Fitting a nanobody to a Spirochaetota FHA domain

The target, an FHA domain-containing protein from Spirochaetota, posed a problem of mixed chemistry. Its site spread across strands and loops, placing leucines and an isoleucine among acidic, basic and small polar residues. A binder had to cover the greasy patches without leaving nearby polar groups stranded.

Target sequence: MSKEFKFPDNVFLEIAKGSGTGKKFPLTEKSMSIGRAQDCTVTIESEFISRRHAQIVFRCGHFTIIDLASRNKTKVNGHSHLEKNLKHLDIIAIGDTELVFNWPDQESYTREYLSPDEKNPH

Starting nanobody sequence: QVQLVESGGGLVQTGDSLRLSCAASGRTFSINIMGWFRQAPGKERELVAAINWRAGNTYYADFAKGRFTISRDNAKNMLYLRMSSLKPEDTAVYYCAARTFTAEGGKLLLEDYWGQGTQVTVSS

The two are predicted to dock like this:
Amino acid sequence: MSKEFKFPDNVFLEIAKGSGTGKKFPLTEKSMSIGRAQDCTVTIESEFISRRHAQIVFRCGHFTIIDLASRNKTKVNGHSHLEKNLKHLDIIAIGDTELVFNWPDQESYTREYLSPDEKNPH
Amino acid sequence: QVQLVESGGGLVQTGDSLRLSCAASGRTFSINIMGWFRQAPGKERELVAAINWRAGNTYYADFAKGRFTISRDNAKNMLYLRMSSLKPEDTAVYYCAARTFTAEGGKLLLEDYWGQGTQVTVSS
């Protein structure tokens, strides 16, 4: 049987450094874009951020940040990634901006919906 | 819409170098990222290296840093992986991959395309 992953509540990004510090972006869709372009879900005004810089997708019980071929890369906790499954309080750096990923109930969600193998997907 | 064909795999000795090639065809104008993945028997497919197709900046797995070099030739739609100081643990099927981003209805759709793979075997 296929396993269904309920979309979690109370997940958001918060700007912790750069323009718009303190602004929060609820993650309420399975796919949400980040960039300088005004039609991105998370719009950040910075010349150091690509028009479409990154995308966050929810799949298989994880939020994954995906770099969209950005000029300045997408970093999680100081390291560049093409894709990275996010953990609560991970710091996402794009250009001159840092965003904190917030999923306070992630441990409870993981215990309820993920097997040991799914907690560490490859 | 994008086809990828790898070449250059084979049997080599520990310490040898090898260059893999990947020819991209089809709707190549839509390619945003290309990369190499590998899969050893009984293991999951893992990233080796990737490159931003237009800007040229690169990403490497930890095991590849210092030993492998990814490069591209946009004019020929070719992706390369130069592997040096090969070890038996590098034995795997190596896959070329391309990722495209397509706007549809105001949302970005990501699609991944994979080649057939090329075997690299490193004997001790």

All structures and binding outcomes here were computed, and none was measured. Residues are numbered sequentially along each chain, without an antibody numbering scheme. Each variant was made from, and compared with, the best binder so far, called the template.

1. The first variant put tryptophan in place of Tyr59, a CDR2 residue that hydrogen-bonded to target Asp67 and lay against Lys73, Ser80 and Leu82. Following this substitution, the binder was predicted to bind more strongly. Trp59 gave up the hydrogen bond but added target His81 to those neighbors, so broader coverage probably outweighed the polar loss. In CDR3, binder Gly106 and Lys107 also gained hydrogen bonds to target Arg52 and Ser31, respectively. This variant became the template.

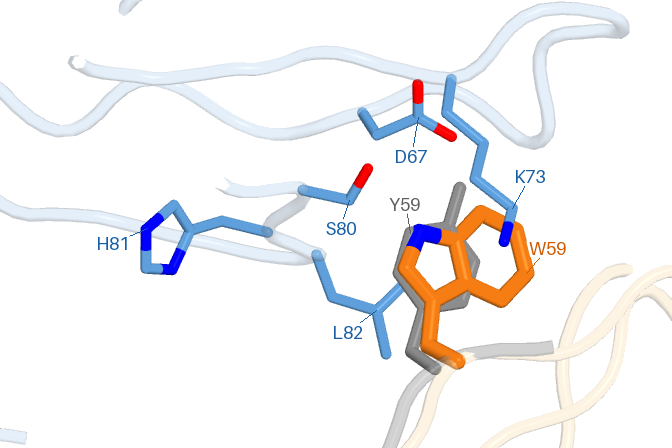
Tryptophan (orange) in place of Tyr59 (gray), with target Asp67, Lys73, Ser80, His81 and Leu82 (blue). The close-ups each come from a single predicted structure, whose polar contacts are dashed; a bond that most other predictions lack is treated as absent in the text.

2. Tryptophan in place of Asn52 came with aspartate in place of Asn57 and tyrosine in place of Gly106. In CDR2, Asn52 had hydrogen-bonded to the backbone of target Ala69, while Asn57 grazed Ser70, Arg71 and Lys73. The Gly106 backbone had bonded to target Ser33 and Arg52. With these substitutions, the binder was expected to bind far less tightly. No reliable binding arrangement emerged, and the blame could not be apportioned.

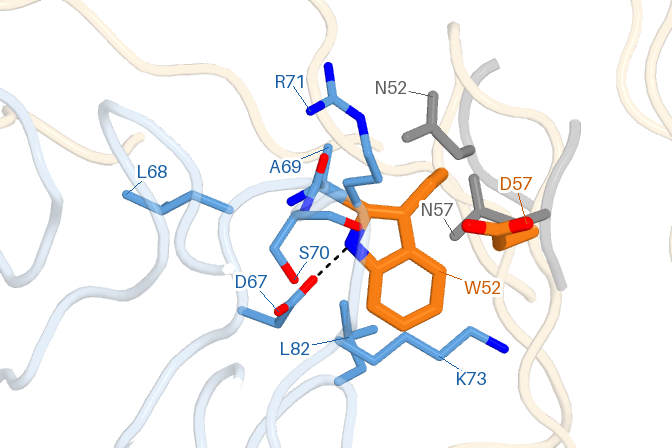
Tryptophan in place of Asn52 and aspartate in place of Asn57, with target Ala69, Ser70, Arg71 and Lys73.

3. Phenylalanine went in place of Arg99, the CDR3 residue that formed a salt bridge with target Glu83. Modelled with the target, the variant seemed a much weaker binder and had no dependable docking position. A nonpolar ring presumably could not replace arginine's pairing with the carboxylate.

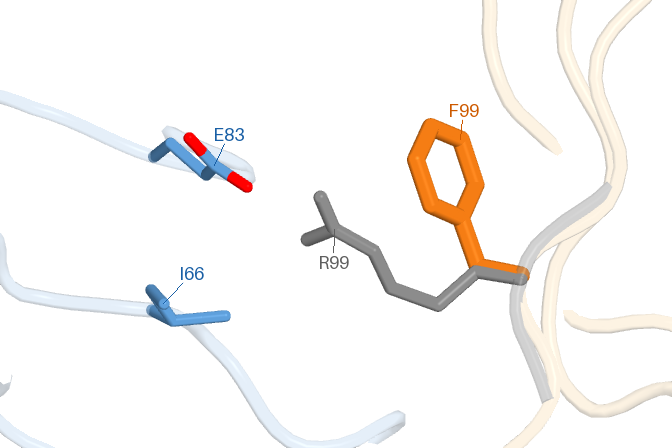
Phenylalanine in place of Arg99, overlaid on the template's pose, with target Ile66 and Glu83.

4. Aspartate was tried in place of Leu108, which rested against target Arg52 and Leu68 from CDR3 and hydrogen-bonded through its backbone to Gln55. Predicted binding deteriorated sharply, leaving no trustworthy complex. Although the nearby arginine might seem to invite an acid, nonpolar contact with target Leu68 probably mattered more.

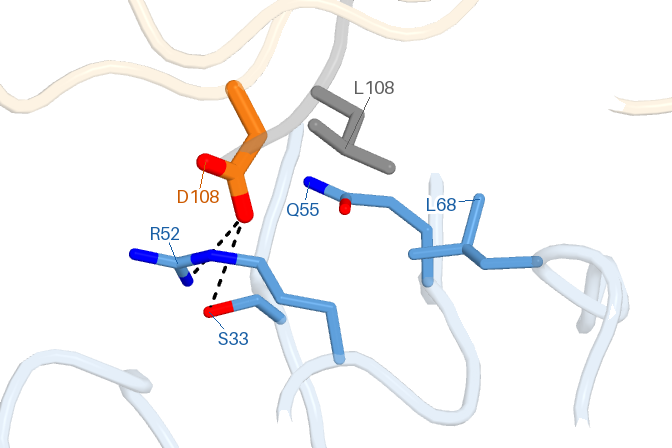
Aspartate in place of Leu108, with target Ser33, Arg52, Gln55 and Leu68.

5. Serine in place of Arg99 put a small hydroxyl-bearing residue where the salt bridge to target Glu83 had been. With serine there, the modelled binder plausibly bound far worse, and its placement was uncertain. Serine was likely too short, as well as uncharged, to stand in for arginine.

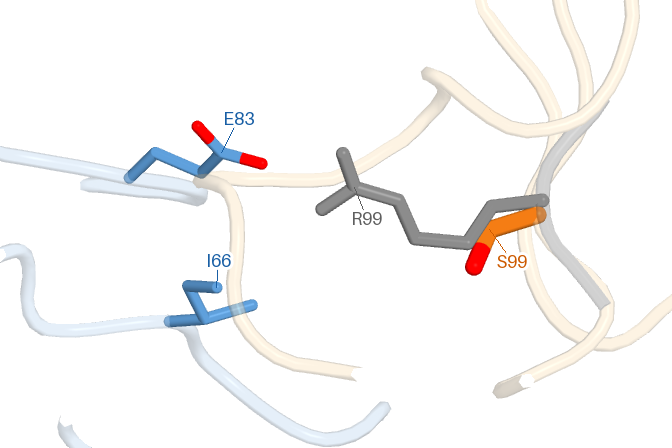
Serine in place of Arg99, overlaid on the template's pose, with target Ile66 and Glu83.

6. Histidine in place of Arg99 offered target Glu83 an imidazole as its partner. Following the change, computed binding was much weaker, with no convincing fit. Histidine can donate hydrogen bonds, but being shorter and mostly neutral, it probably could not reproduce the salt bridge.

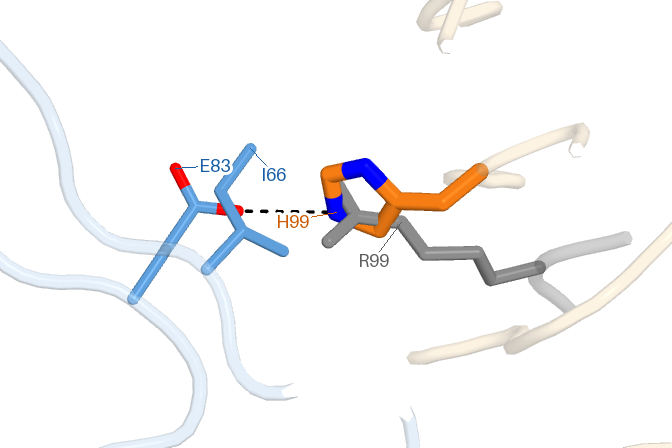
Histidine in place of Arg99, with target Ile66 and Glu83.

7. Serine went in place of Asn32, Arg99 and Gly105 together. Asn32, in CDR1, had brushed target Ala69, Arg99 had paired with Glu83, and Gly105, in CDR3, had skimmed Asp39 and Arg52. The variant was expected to bind far less tightly and could not be placed reliably. Serine at 99 had already produced such a drop alone, so little was learned about the other substitutions.

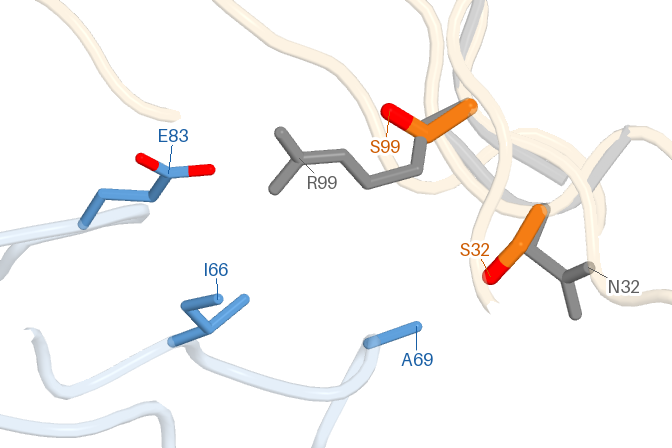
Serine in place of Arg99 and Asn32, overlaid on the template's pose, with target Ile66, Ala69 and Glu83.

8. Lysine in place of Arg99 kept a positive charge opposite target Glu83. In the model, this variant appeared a far weaker binder, lacking a credible bound arrangement. Charge alone was apparently insufficient. The interaction may have needed arginine's reach and its flat guanidinium group, which can engage both oxygens of a carboxylate.

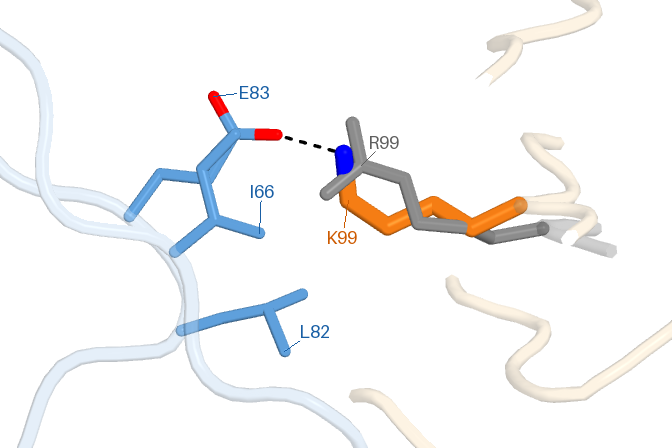
Lysine in place of Arg99, with target Ile66, Leu82 and Glu83.

9. This variant combined lysine in place of Trp59, tryptophan in place of Phe101 and serine in place of Leu108. Trp59 had covered target Lys73 and Ser80 through Leu82, the CDR3 ring of Phe101 had met Leu68 and Ala69, and Leu108 had contacted Arg52, Gln55 and Leu68. Predicted binding fell steeply, and no dependable complex formed. Several nonpolar contacts were altered at once, so no single cause could be identified.

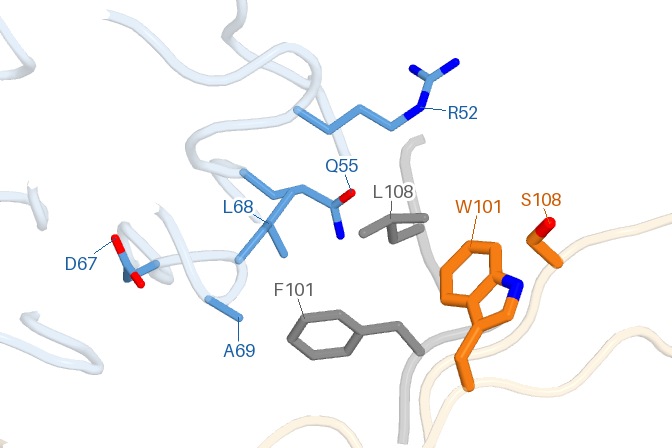
Tryptophan in place of Phe101 and serine in place of Leu108, overlaid on the template's pose, with target Arg52, Gln55, Leu68 and Ala69.

10. Lysine went in place of Leu108, which sat against target Arg52 and Leu68. With lysine present, the binder was predicted to bind far worse, and its position was unresolved. Repulsion from target Arg52 may have contributed, but since aspartate had fared similarly, losing a compact hydrophobic side chain was the simpler explanation.

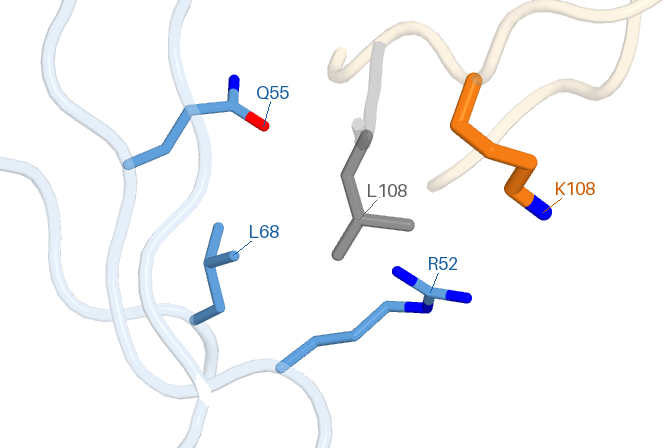
Lysine in place of Leu108, overlaid on the template's pose, with target Arg52, Gln55 and Leu68.

11. Isoleucine was placed at Gly106, whose backbone hydrogen-bonded to target Ser33 and Arg52. Following this substitution, the binder was predicted to bind more weakly. Ile106 lost those bonds and only grazed target Asp39, while binder Lys107 lost its salt bridge to target Glu29 and its contacts with Ser31. A branched side chain probably disturbed a loop shape that glycine allowed.

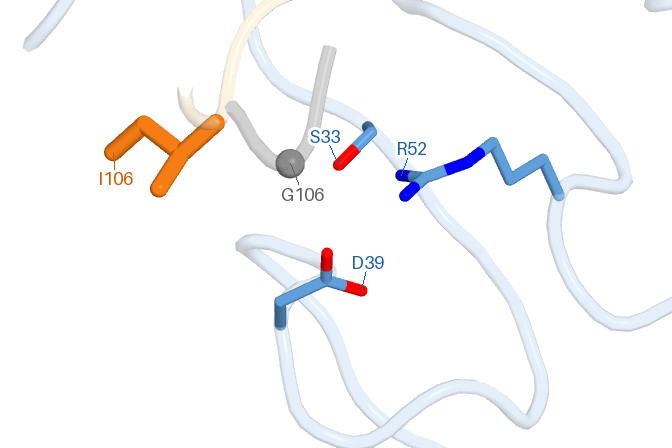
Isoleucine in place of Gly106, with target Ser33, Asp39 and Arg52.

12. Threonine in place of Phe101 exchanged the ring lying on target Leu68 and Ala69 for a small, branched side chain. The binder was expected to bind much less tightly, and no firm docking position emerged. Threonine likely offered too little surface to cover this nonpolar patch.

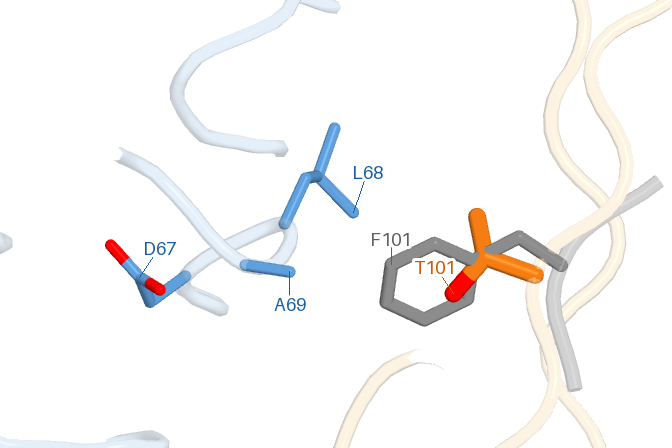
Threonine in place of Phe101, with target Asp67, Leu68 and Ala69.

13. Isoleucine in place of Leu108 shifted the branch point of the side chain touching target Arg52 and Leu68. The modelled variant seemed a stronger binder. Ile108 kept those contacts and the backbone bond to target Gln55, and now also nestled against Gln55. A closer hydrophobic fit apparently outweighed the loss of binder Gly106's bond to target Arg52 and binder Lys107's packing against target Ser31. This variant became the template.

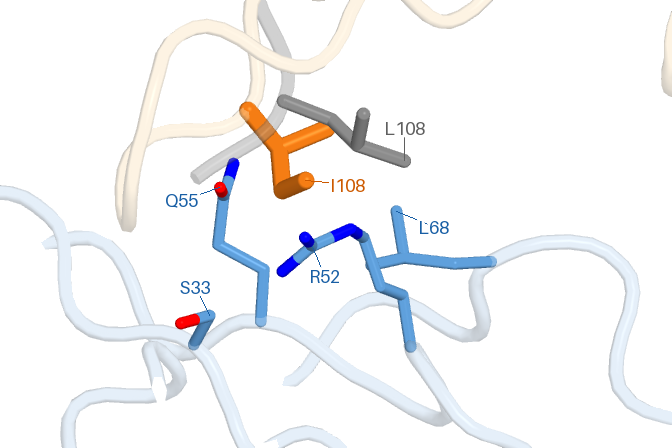
Isoleucine in place of Leu108, with target Ser33, Arg52, Gln55 and Leu68.

14. Arginine in place of Ala50 was combined with histidine in place of Asn57 and serine in place of Gly106. Ala50, in CDR2, had lightly touched target Leu82, Asn57 had skirted Ser70, Arg71 and Lys73, and Gly106 had no persistent contact in this template. Computed binding deteriorated greatly, with no reliable complex. A long, charged arginine may have crowded target Leu82, though its effect was not isolated.

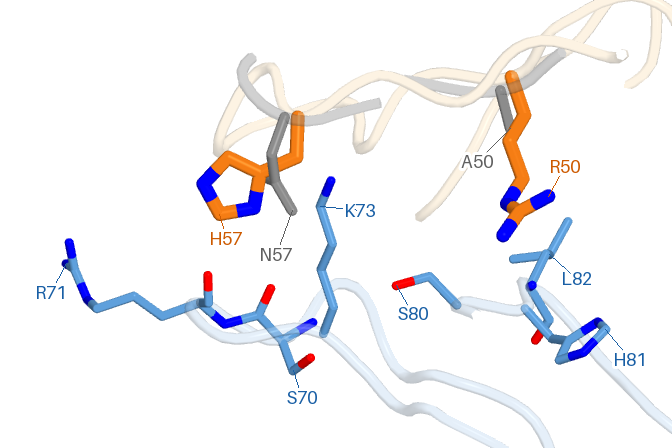
Histidine in place of Asn57 and arginine in place of Ala50, with target Ser70, Arg71, Lys73 and Leu82.

15. Asparagine in place of Ala55 accompanied tyrosine in place of both Phe101 and Glu111. Phe101 had lain on target Leu68 and Ala69, whereas Ala55 in CDR2 and Glu111 in CDR3 had no lasting contacts. With all three in place, the binder was predicted to bind better. Asn55 brushed target Ser70 and Arg71, Tyr101 stayed on Leu68, and Tyr111 made no consistent contact. Binder Asn57 gained a hydrogen bond to the backbone of target Arg71 and leaned on Lys73, while binder Lys107 lost its salt bridge to target Glu29. Better seating of CDR2 may have helped, but no single substitution could be credited. All three entered the template.

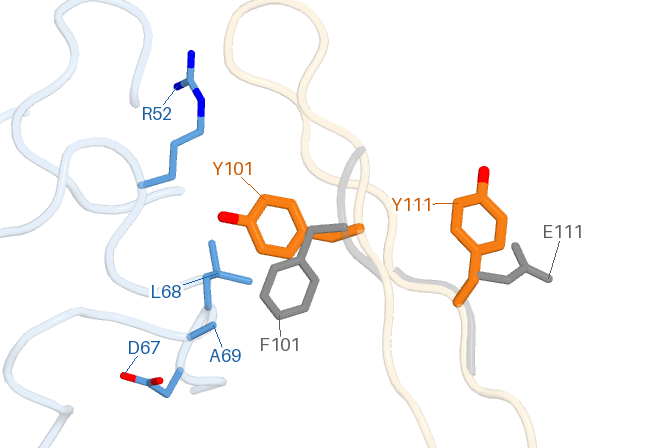
Tyrosine in place of Phe101 and Glu111, with target Arg52, Asp67, Leu68 and Ala69.

16. Glycine went in place of Trp59, whose ring spanned target Lys73, Ser80, His81 and Leu82. Following this substitution, predicted binding was far weaker, and the binder had no convincing placement. Removing the side chain presumably uncovered the patch that tyrosine, and then tryptophan, had occupied.

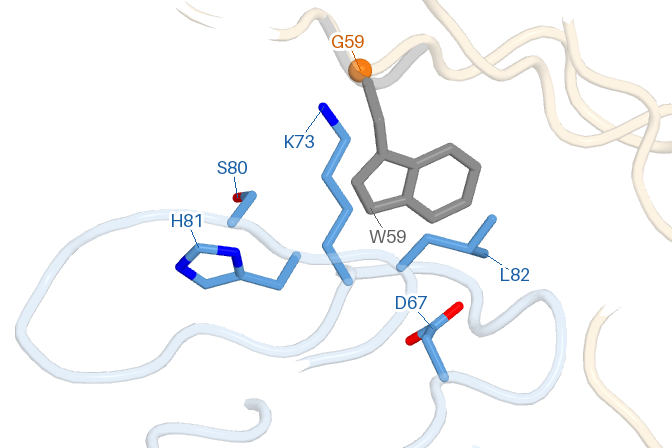
Glycine in place of Trp59, overlaid on the template's pose, with target Lys73, Ser80, His81 and Leu82.

17. Isoleucine was tried in place of Ala103, a CDR3 residue resting on target Arg52. The binder was expected to bind about as tightly as before. Ile103 touched the same arginine, so its bulk apparently added little. Binder Lys107 regained its salt bridge to target Glu29, while binder Gly106 lost a backbone bond to target Ser33. The template was kept.

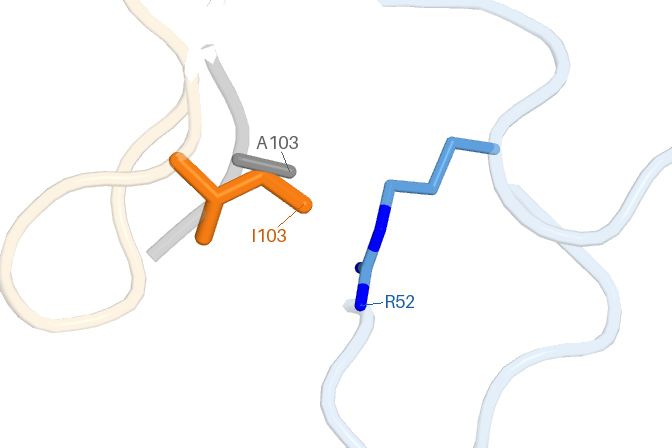
Isoleucine in place of Ala103, with target Arg52.

The best design was variant 15, carrying Asn55, Trp59, Tyr101, Ile108 and Tyr111. It was predicted to bind far better than the starting nanobody, although confidence in its modelled interface was only moderate.

Final nanobody sequence: QVQLVESGGGLVQTGDSLRLSCAASGRTFSINIMGWFRQAPGKERELVAAINWRNGNTWYADFAKGRFTISRDNAKNMLYLRMSSLKPEDTAVYYCAARTYTAEGGKILLYDYWGQGTQVTVSS

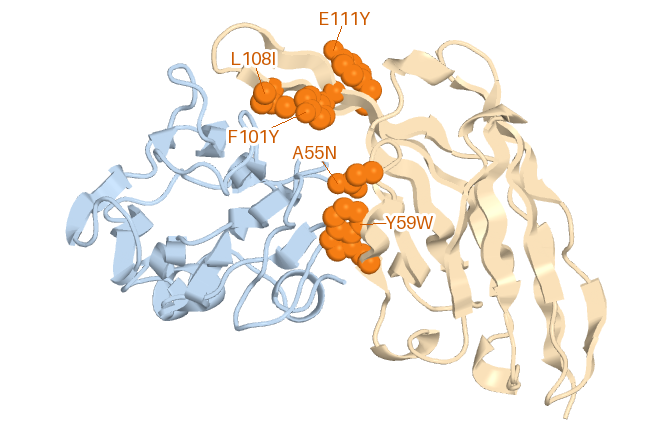
The final complex, with the target pale blue, the binder pale orange and side chains differing from the start as orange spheres.

For this target, the predictions favored a specific salt bridge amid well-fitted nonpolar contacts. Binder position 99 needed arginine opposite target Glu83, and even lysine did not suffice. Position 59 did best with tryptophan across target Lys73 and Ser80 through Leu82. Position 101 suited phenylalanine or tyrosine against target Leu68, and position 108 preferred isoleucine between target Gln55 and Leu68. Binder Asn52 and Asn57 supplied hydrogen bonds to the backbone of target Ala69 through Arg71, though neither was varied alone. The predictions argued against replacing Arg99, trading the rings at 59 or 101 for small residues, putting either charge at 108, or adding bulk at Gly106.